# Mutational analysis of a nanobody against a Photobacterium PRD domain-containing protein

## The starting interface

The starting design was a 124-residue nanobody seated on a largely helical surface of a PRD domain-containing protein from Photobacterium. Nothing was measured in the laboratory; every structure and effect was predicted by computation.

Target sequence: MKERLQLLQEAAVISAESANRCHKISELIETRLKVDTENEQFQMLIIHLARAFDRINNGAPIDHGMDDEMFAEIMMDPIFPQVDILNREIIRIMNVVVPKAENSFFLSNILSLYYSVSEEA

Starting binder sequence: EVQLVESGGGLVRAGGSLRLSCAASLRFDLRFVRAVGWFRQDPGKEREFVAAIKWFSGSTSYPDSVKGRFTISKDNARNAVYLQMNNLKPEDTAVYYCAVLPFRSTSEDDYRYWGQGTQVTVSS

Computed backbone of the complex, before any changes:
């Protein structure tokens, strides 16, 4: 994961700070979920977080979150409490105020990753 | 509101081909579901399963009636799913719908968020 983040930073796709914070986040997720770094959903989650960090830090967060009906389905999922706990730890590492719209996609992507790992196991 | 939109239907002669598309609305990303499925229905009859794809594994399933003729695929970049239908037969005539299977579903019969459908008509 570190090498992928470095490549994206060198290509100016993400900032140096987002690469550094998302490397720490990727280590947290890898330890918590025991996910393979080649897992496509894991890679997409990390890239999503890095791009979101840059949007928030540049004062241009997304305006509209996930569809309300779809987000209600996600919040009703039996594993949502675990997702919410991990999300709070991720936000702490990001060290920025995450708007509700951005956070709805954080929670959704994390839930998706939990199921991706489950399906591979 | 979640919306799935089917397209690509039409009139085709027996033995022909069509490619159906299922596109999700901007705020709904198909990687937030367990599976996407295609179904078909004639008026007054029950919906028939046609194809499904599990989003992460790419694992596909088909009933015997279409196996070898129909292929489901996904496109992450376009947030869409496709159904390639080859060697079409008059019995394939139906309205075709796509729907999604949520992560929390415990049954493979629990498809939700049905689209409006697209008509496929196969003339003999």
């Amino acid at each position: 994961m570190k090498e992928r983040l470095q490549l994206l930073q060198e290509a100016a796709v993400i900032s140096a700070e987002s690469a550094n914070r998302c490397h720490k986040i990727s280590e947290l997720i890898e330890t918590r979920l025991k996910v393979d770094t080649e897992n496509e959903q894991f890679q997409m989650l990390i890239i999503h977080l890095a791009r979101a960090f840059d949007r928030i830090n540049n004062g241009a967060p997304i305006d509209h979150g996930m569809d309300d009906e779809m987000f209600a389905e996600i919040m009703m999922d039996p594993i949502f409490p675990q997702v919410d706990i991990l999300n709070r730890e991720i936000i702490r590492i990001m060290n920025v105020v995450v708007p509700k719209a951005e956070n709805s996609f954080f929670l959704s992507n994390i839930l998706s990753l939990y199921y991706s790992v489950s399906e591979e196991a | 509101e979640v919306q799935l939109v089917e397209s690509g239907g039409g009139l085709v002669r027996a033995g022909g081909s069509l490619r159906l598309s299922c596109a999700a609305s901007l705020r709904f990303d198909l990687r937030f579901v367990r599976a996407v499925g295609w179904f078909r229905q004639d008026p007054g009859k029950e919906r028939e399963f046609v194809a499904a794809i599990k989003w992460f594994s790419g694992s596909t399933s088909y009933p015997d009636s279409v196996k070898g003729r129909f292929t489901i695929s996904k496109d992450n970049a376009r947030n869409a799913v496709y159904l390639q239908m080859n060697n079409l037969k008059p019995e394939d005539t139906a309205v075709y719908y796509c729907a999604v299977l949520p992560f929390r579903s415990t049954s493979e019969d629990d498809y939700r968020y049905w689209g409006q459908g697209t008509q496929v008509t196969v003339s003999s």

Numbering is sequential along each chain, without an antibody scheme, and residues belong to the binder unless assigned to the target.

In the CDR1 loop, Arg27 and Phe28 lay along target Gly65, Asp67 and Met70, Arg31 reached target Met44 and Asn109, and Phe32 occupied a patch around target Met66 and Phe105. Phe56 of CDR2 and Phe103 of CDR3 both met target Ser112, while Arg104, Arg112 and Tyr113 of CDR3 converged on target Glu73. Each mutant was built from, and compared with, the best design so far, termed the reference.

## CDR1 and CDR2 against the target helices

Arg31→Tyr replaced a CDR1 side chain that rested on target Met44 and hydrogen-bonded to target Asn109. This form of the binder was predicted to grip the target far less tightly and was discarded. It could not be placed reliably, suggesting that a rigid, neutral ring substituted poorly for a flexible, charged chain.

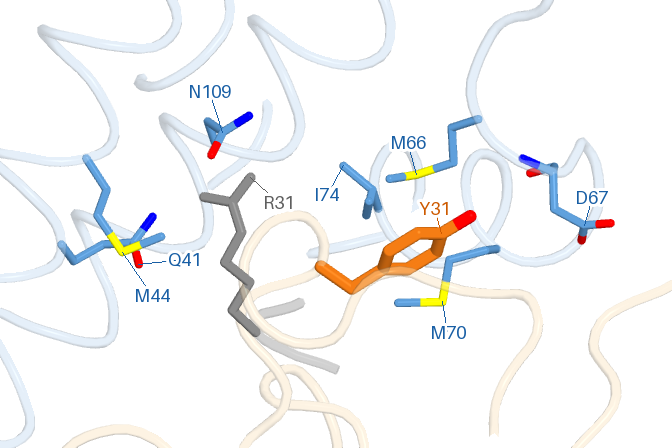
Arg31→Tyr overlaid on the reference pose, with the old side chain gray, the new one orange and target residues, including Met44 and Asn109, blue. Throughout, dashed lines are the polar contacts of just the one model drawn; the text goes by what most predictions agree on, which may be fewer bonds.

Lys54→Gln removed a CDR2 charge that only grazed target Glu119. The mutation improved predicted affinity and entered the reference. Gln54 made no persistent contact. Elsewhere, Arg27 gained target Met66, Phe28 gained target Asp67, and Tyr113 hydrogen-bonded to the backbone of target Glu69, while Phe56 lost target Ser116. The benefit may therefore have come indirectly, through resettling of the loops.

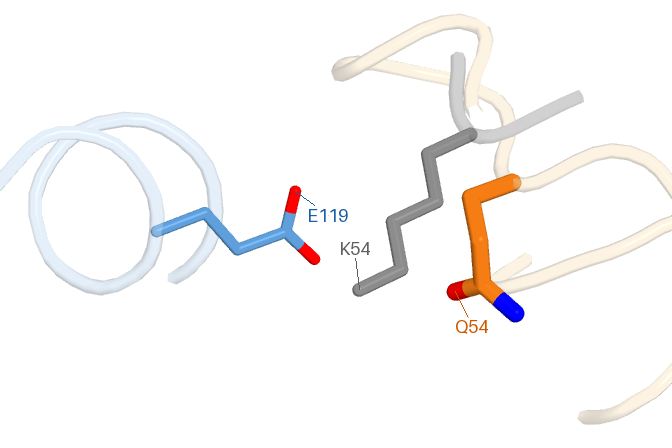
Lys54→Gln beside target Glu119.

Phe32→Arg and Phe56→Gly were introduced together. Phe32 had contacted target Met66, Met70, Phe105, Ser108, Asn109 and Ser112, and Phe56 target Gln41, Ser112 and Glu119. Carrying both mutations, the modelled complex appeared far less stable than the reference, and neither was kept. No dependable binding geometry emerged. Burying a charge among hydrophobic groups and deleting a packing side chain could each be costly, but their effects were not separated.

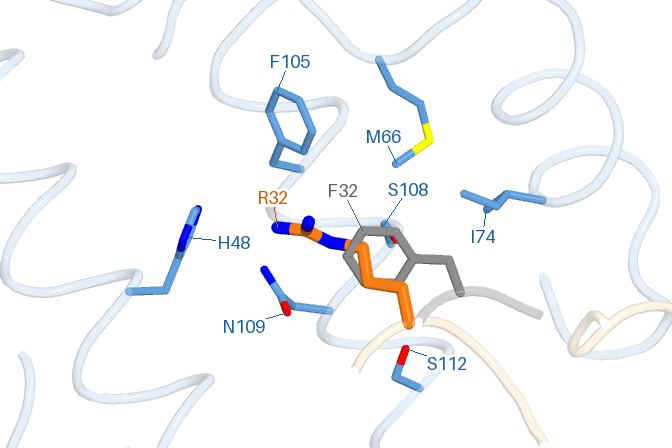
Phe32→Arg among target Met66, Phe105, Ser108 and Asn109.

## The target's acidic stretch

Tyr113→Phe removed the hydroxyl from a CDR3 residue that lay against target Glu69 and Glu73, hydrogen-bonding to the former's backbone and to the latter. For this mutant, computed binding was higher, and it became the reference. Phe113 kept the packing without the hydrogen bonds, and framework Gln3 gained packing and hydrogen bonding with target Asp67. The hydroxyl's bonds may not have repaid the cost of shedding its water.

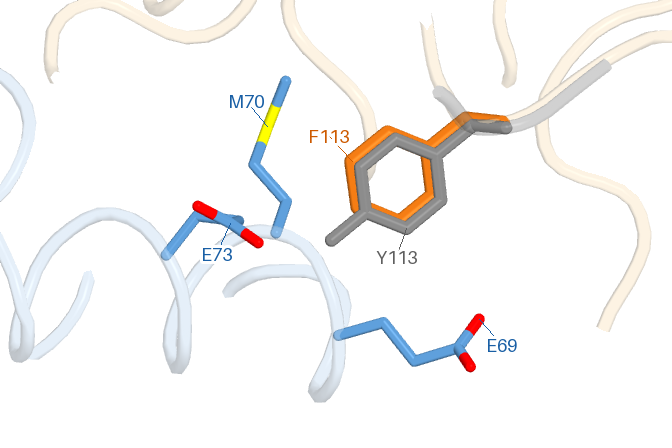
Tyr113→Phe with target Glu69, Met70 and Glu73.

Phe28→Tyr added a hydroxyl to the CDR1 ring touching target Asp67 and Met70. The predicted effect was unfavorable for binding, so Phe28 stayed. Tyr28 retained only target Met70, and Gln3 lost target Asp67 and Glu69, although the backbones of Glu1 and Val2 now bonded to target Asp67. The longer, more polar side chain probably disturbed this edge of the interface.

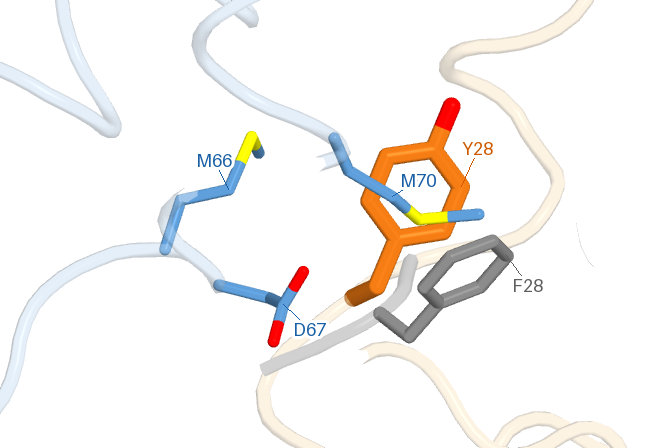
Phe28→Tyr near target Met66, Asp67 and Met70.

Arg112→Tyr altered a CDR3 residue that formed a salt bridge with target Glu73. The tyrosine form was expected to hold the target less tightly and was set aside. Its ring still leaned on target Glu73, but neutral packing apparently did not compensate for the lost charge pair. Glu1 also approached the like-charged target Asp67.

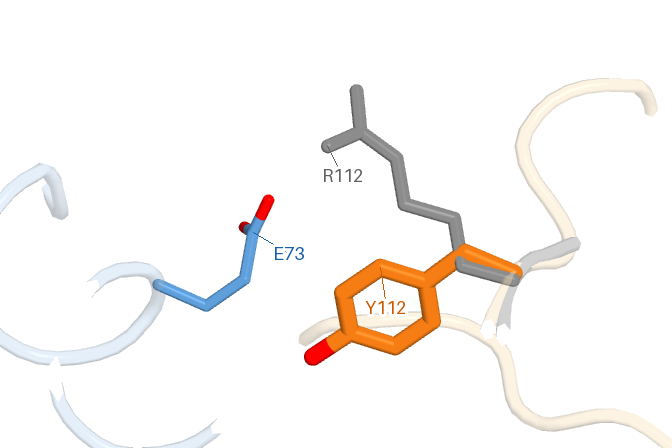
Arg112→Tyr beside target Glu73.

Arg104→Phe replaced another CDR3 salt-bridge partner of target Glu73, one that also lay against target Met76 and Asp77. It greatly weakened predicted affinity and was not retained. The mutant had no well-defined position on the target, plausibly because a nonpolar ring left the acidic neighbors without a countercharge.

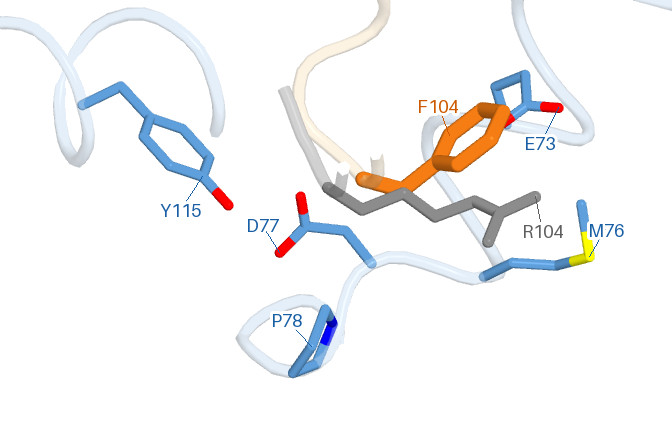
Arg104→Phe overlaid on the reference pose, near target Glu73, Met76 and Asp77.

## Binder positions 31, 103 and 104

Arg31→Leu put a hydrophobic side chain where arginine touched target Met44 and hydrogen-bonded to target Asn109 and, through its backbone, target Ser112. With leucine, the predicted complex appeared far less stable than the reference, which was kept. No trustworthy arrangement was obtained. Leucine can suit a methionine neighbor, but it presumably lacked the reach or polarity needed here.

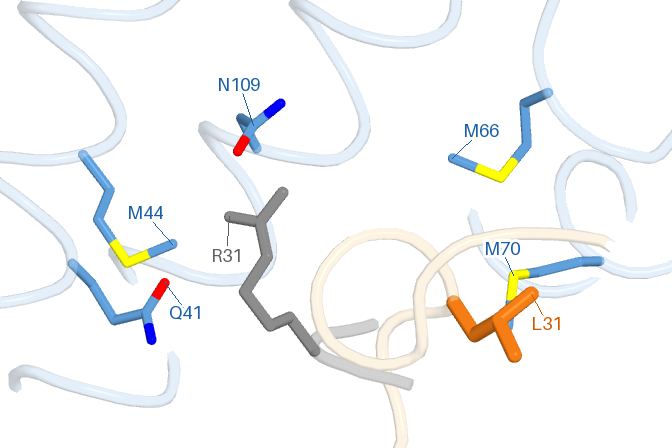
Arg31→Leu superimposed on the reference pose, with target Gln41, Met44 and Asn109.

Arg31→Ile placed a β-branched residue at the same site, facing target Met44, Asn109 and Ser112. For this mutant, modelled binding was much lower, and arginine remained. Its contacts could not be assigned with confidence; the result suggested that branching mattered less than what both aliphatic residues lacked.

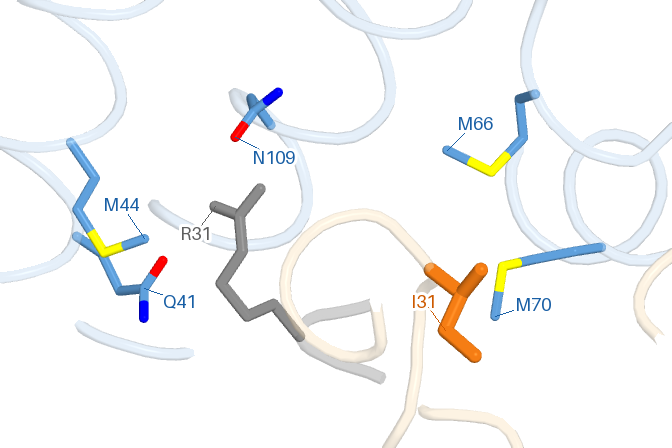
Arg31→Ile overlaid on the reference pose, with target Gln41, Met44 and Asn109.

Arg104→Lys conserved the positive charge beside target Glu73, Met76 and Asp77. Its computed effect on binding was unfavorable, and it was dropped. Lysine kept the salt bridge and the contact with target Asp77 but lost target Met76. Meanwhile, Arg27 paired with target Asp68, and Glu1 neared the similarly charged target Asp67. Since lysine cost less than phenylalanine, charge probably supplied part of arginine's value, with its broad guanidinium group adding packing.

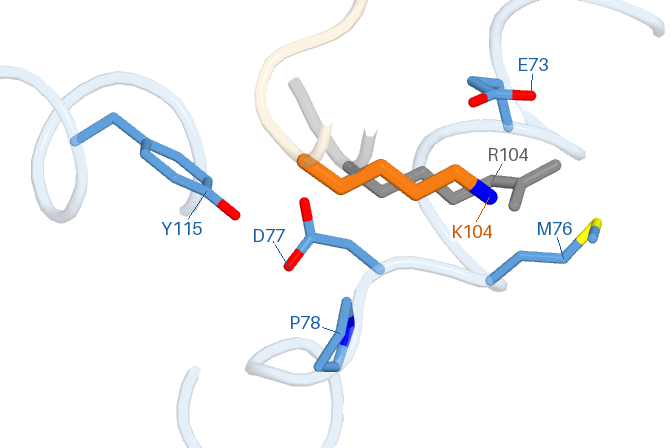
Arg104→Lys with target Glu73, Met76 and Asp77.

Arg31→Trp introduced a large ring bearing a hydrogen-bond donor at the position contacting target Met44, Asn109 and Ser112. This form was predicted to grip far less tightly and was rejected. It found no convincing placement. With aromatic and aliphatic replacements alike disfavored, the site seemed to need arginine's combination of length, flexibility and charge.

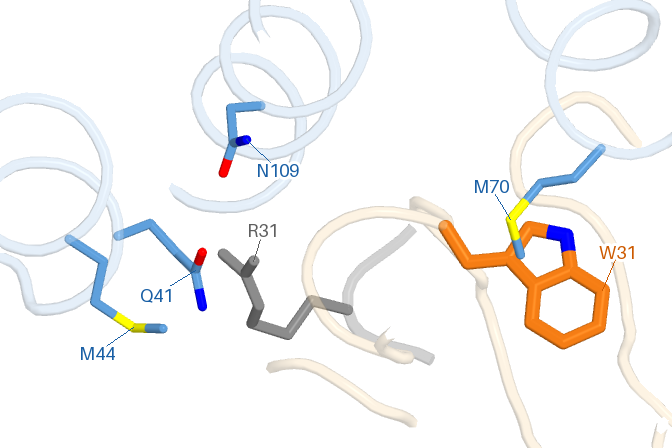
Arg31→Trp superimposed on the reference pose, with target Gln41, Met44, Met70 and Asn109.

Phe103→Met exchanged the CDR3 ring spanning target Leu111, Ser112 and Tyr115 for a flexible chain. The mutation weakened predicted affinity, so Phe103 was retained. Methionine reached only target Tyr115, suggesting that a broad, flat side chain covered this helix better.

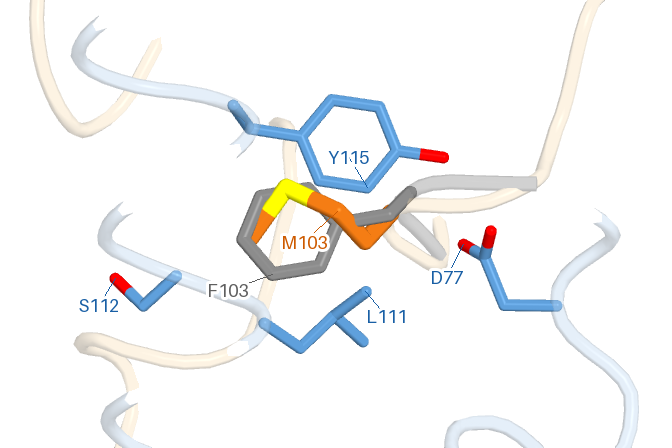
Phe103→Met against target Leu111, Ser112 and Tyr115.

## CDR2 at the target's C-terminal helix

Phe56→Leu reduced a side chain that, in the current reference, contacted target Gln41, Ser112, Tyr115, Ser116 and Glu119. Carrying leucine, the modelled complex appeared more stable, and this mutant became the reference. Leu56 kept those partners except target Ser112. Arg31 lost its hydrogen bonds to target Asn109 and Ser112, and Phe32 lost target Met70. These losses did not explain the gain, although leucine may have fitted with less crowding.

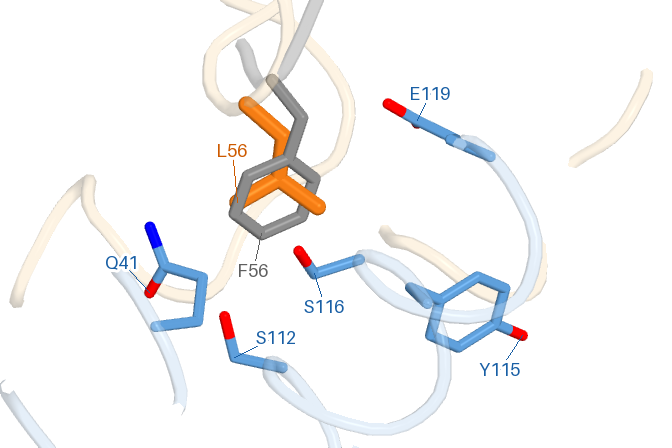
Phe56→Leu among target Gln41, Ser112, Tyr115, Ser116 and Glu119.

## Around target Met70, Glu73 and Phe105

Asp29→Arg and Val33→Thr jointly changed CDR1 residues that each merely brushed target Met70. For the double mutant, predicted binding was higher, and both mutations were carried forward. Arg29 lay against target Phe105, Thr33 remained marginal, and Arg31 gained hydrogen bonds to target Gln41 and Asn109. Arginine's tendency to stack on aromatic rings offered a plausible reason, but neither mutation was tested alone.

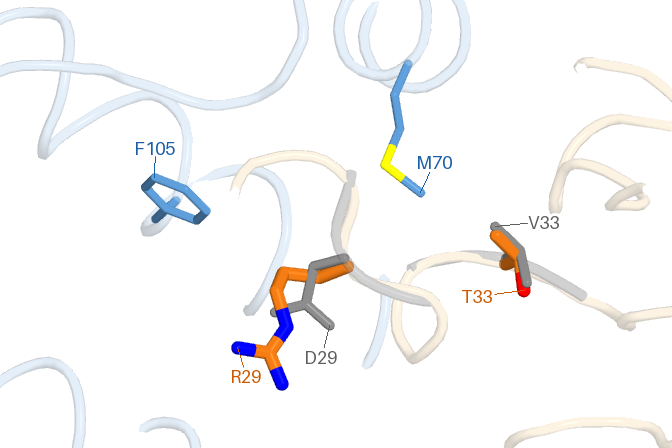
Asp29→Arg and Val33→Thr with target Met70 and Phe105.

Arg29→Leu then made the side chain touching target Phe105 purely hydrophobic. The predicted effect was strongly unfavorable for binding, and Arg29 stayed. The binder's placement became uncertain. Because aspartate and arginine had both supported a defined complex, this position may have needed a charged or polar group.

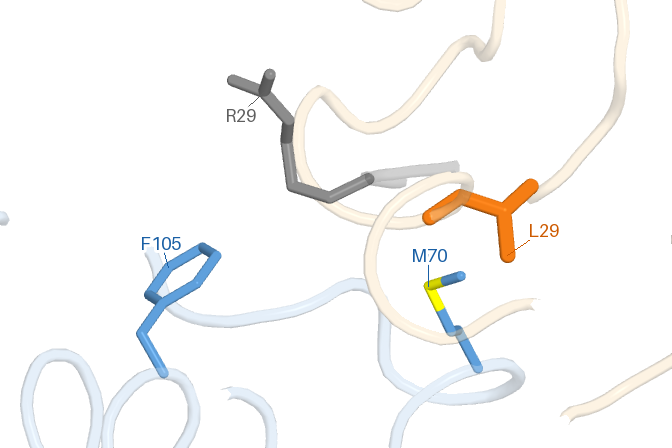
Arg29→Leu overlaid on the reference pose, near target Met70 and Phe105.

Thr33→Ser removed a methyl group from a residue in glancing contact with target Met70. The serine form was predicted to grip about as tightly, leaving the reference unchanged. Ser33 was similarly peripheral, and Glu1 drew near the like-charged target Asp67. The methyl group apparently contributed little.

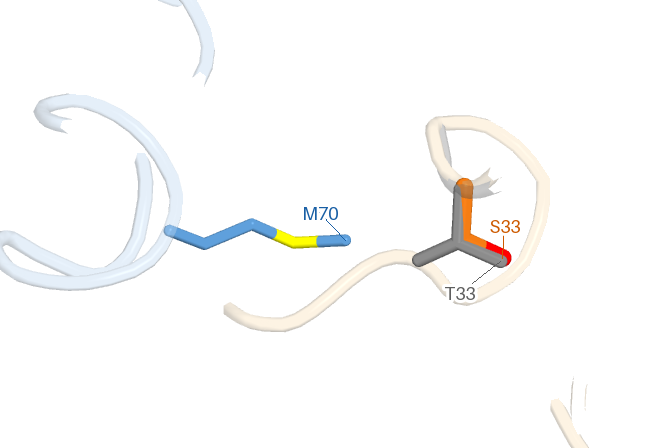
Thr33→Ser beside target Met70.

Pro102→Val changed a CDR3 residue resting against target Glu73. It sharply weakened computed affinity and was not adopted. No reliable complex resulted. Proline restricts the backbone and may have held the adjacent Phe103 and Arg104 in position.

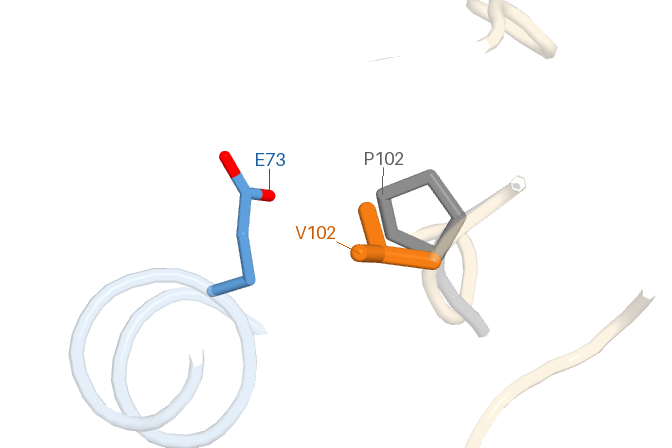
Pro102→Val superimposed on the reference pose, beside target Glu73.

Phe32→Leu shortened the CDR1 side chain contacting target Met66, Phe105, Ser108, Asn109 and Ser112. With this mutation, the predicted complex appeared less stable than the reference, so Phe32 was kept. Leucine lost target Phe105 and Ser112, and Arg31 lost its bond to target Gln41. Arg27 gained a salt bridge to target Asp68 and Phe113 reached target Met70, but these probably could not offset the missing aromatic packing.

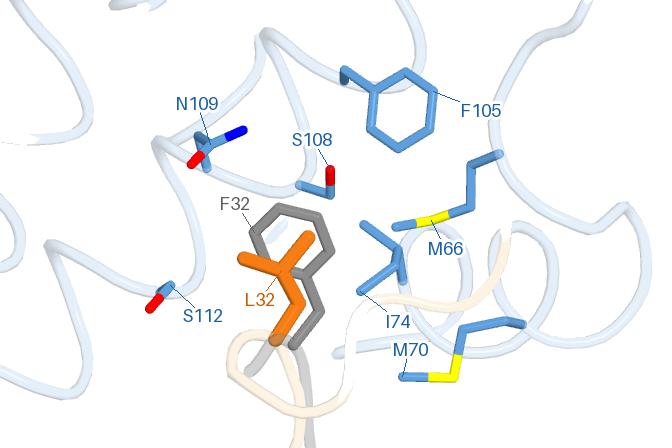
Phe32→Leu among target Met66, Phe105, Ser108, Asn109 and Ser112.

## The whole interface

The best design combined Asp29→Arg, Val33→Thr, Lys54→Gln, Phe56→Leu and Tyr113→Phe. It was predicted to bind far better than the starting design, through a confidently modelled interface.

Final binder sequence: EVQLVESGGGLVRAGGSLRLSCAASLRFRLRFTRAVGWFRQDPGKEREFVAAIQWLSGSTSYPDSVKGRFTISKDNARNAVYLQMNNLKPEDTAVYYCAVLPFRSTSEDDYRFWGQGTQVTVSS

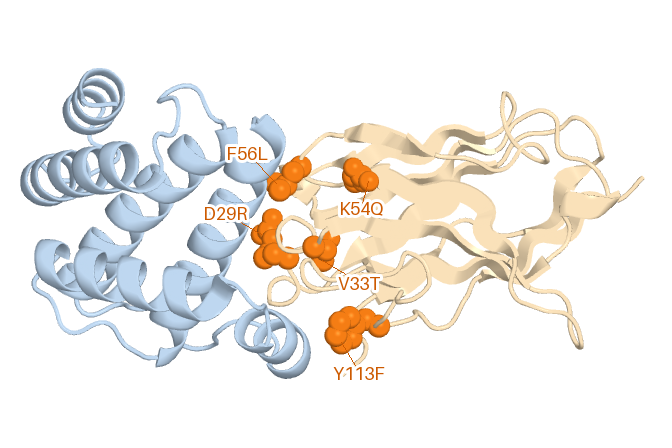
The final complex, with the target pale blue, the binder pale orange and side chains differing from the start as orange spheres.

The predictions favored phenylalanine at binder position 32, against target Met66 and Phe105, and at 103, across target Leu111, Ser112 and Tyr115. They favored arginine at 104 and 112 to pair with target Glu73, proline at 102, and arginine at 31 to reach target Gln41, Met44 and Asn109. Phenylalanine was preferred to tyrosine at 28 and 113, and leucine to phenylalanine at 56. Glutamine was preferred to lysine at 54, and Arg29 was favored alongside either threonine or serine at 33. Gln3 and Arg27 held the target loop around Asp67 but were never varied.

The changes most to avoid, by prediction, were aromatic or aliphatic residues at binder position 31, leucine at 29, valine at 102, phenylalanine at 104, and the combination of Arg32 with Gly56. Even conservative substitutions at 32, 103 and 104 lowered predicted binding, suggesting that this target selected for side-chain shape as well as charge and hydrophobicity.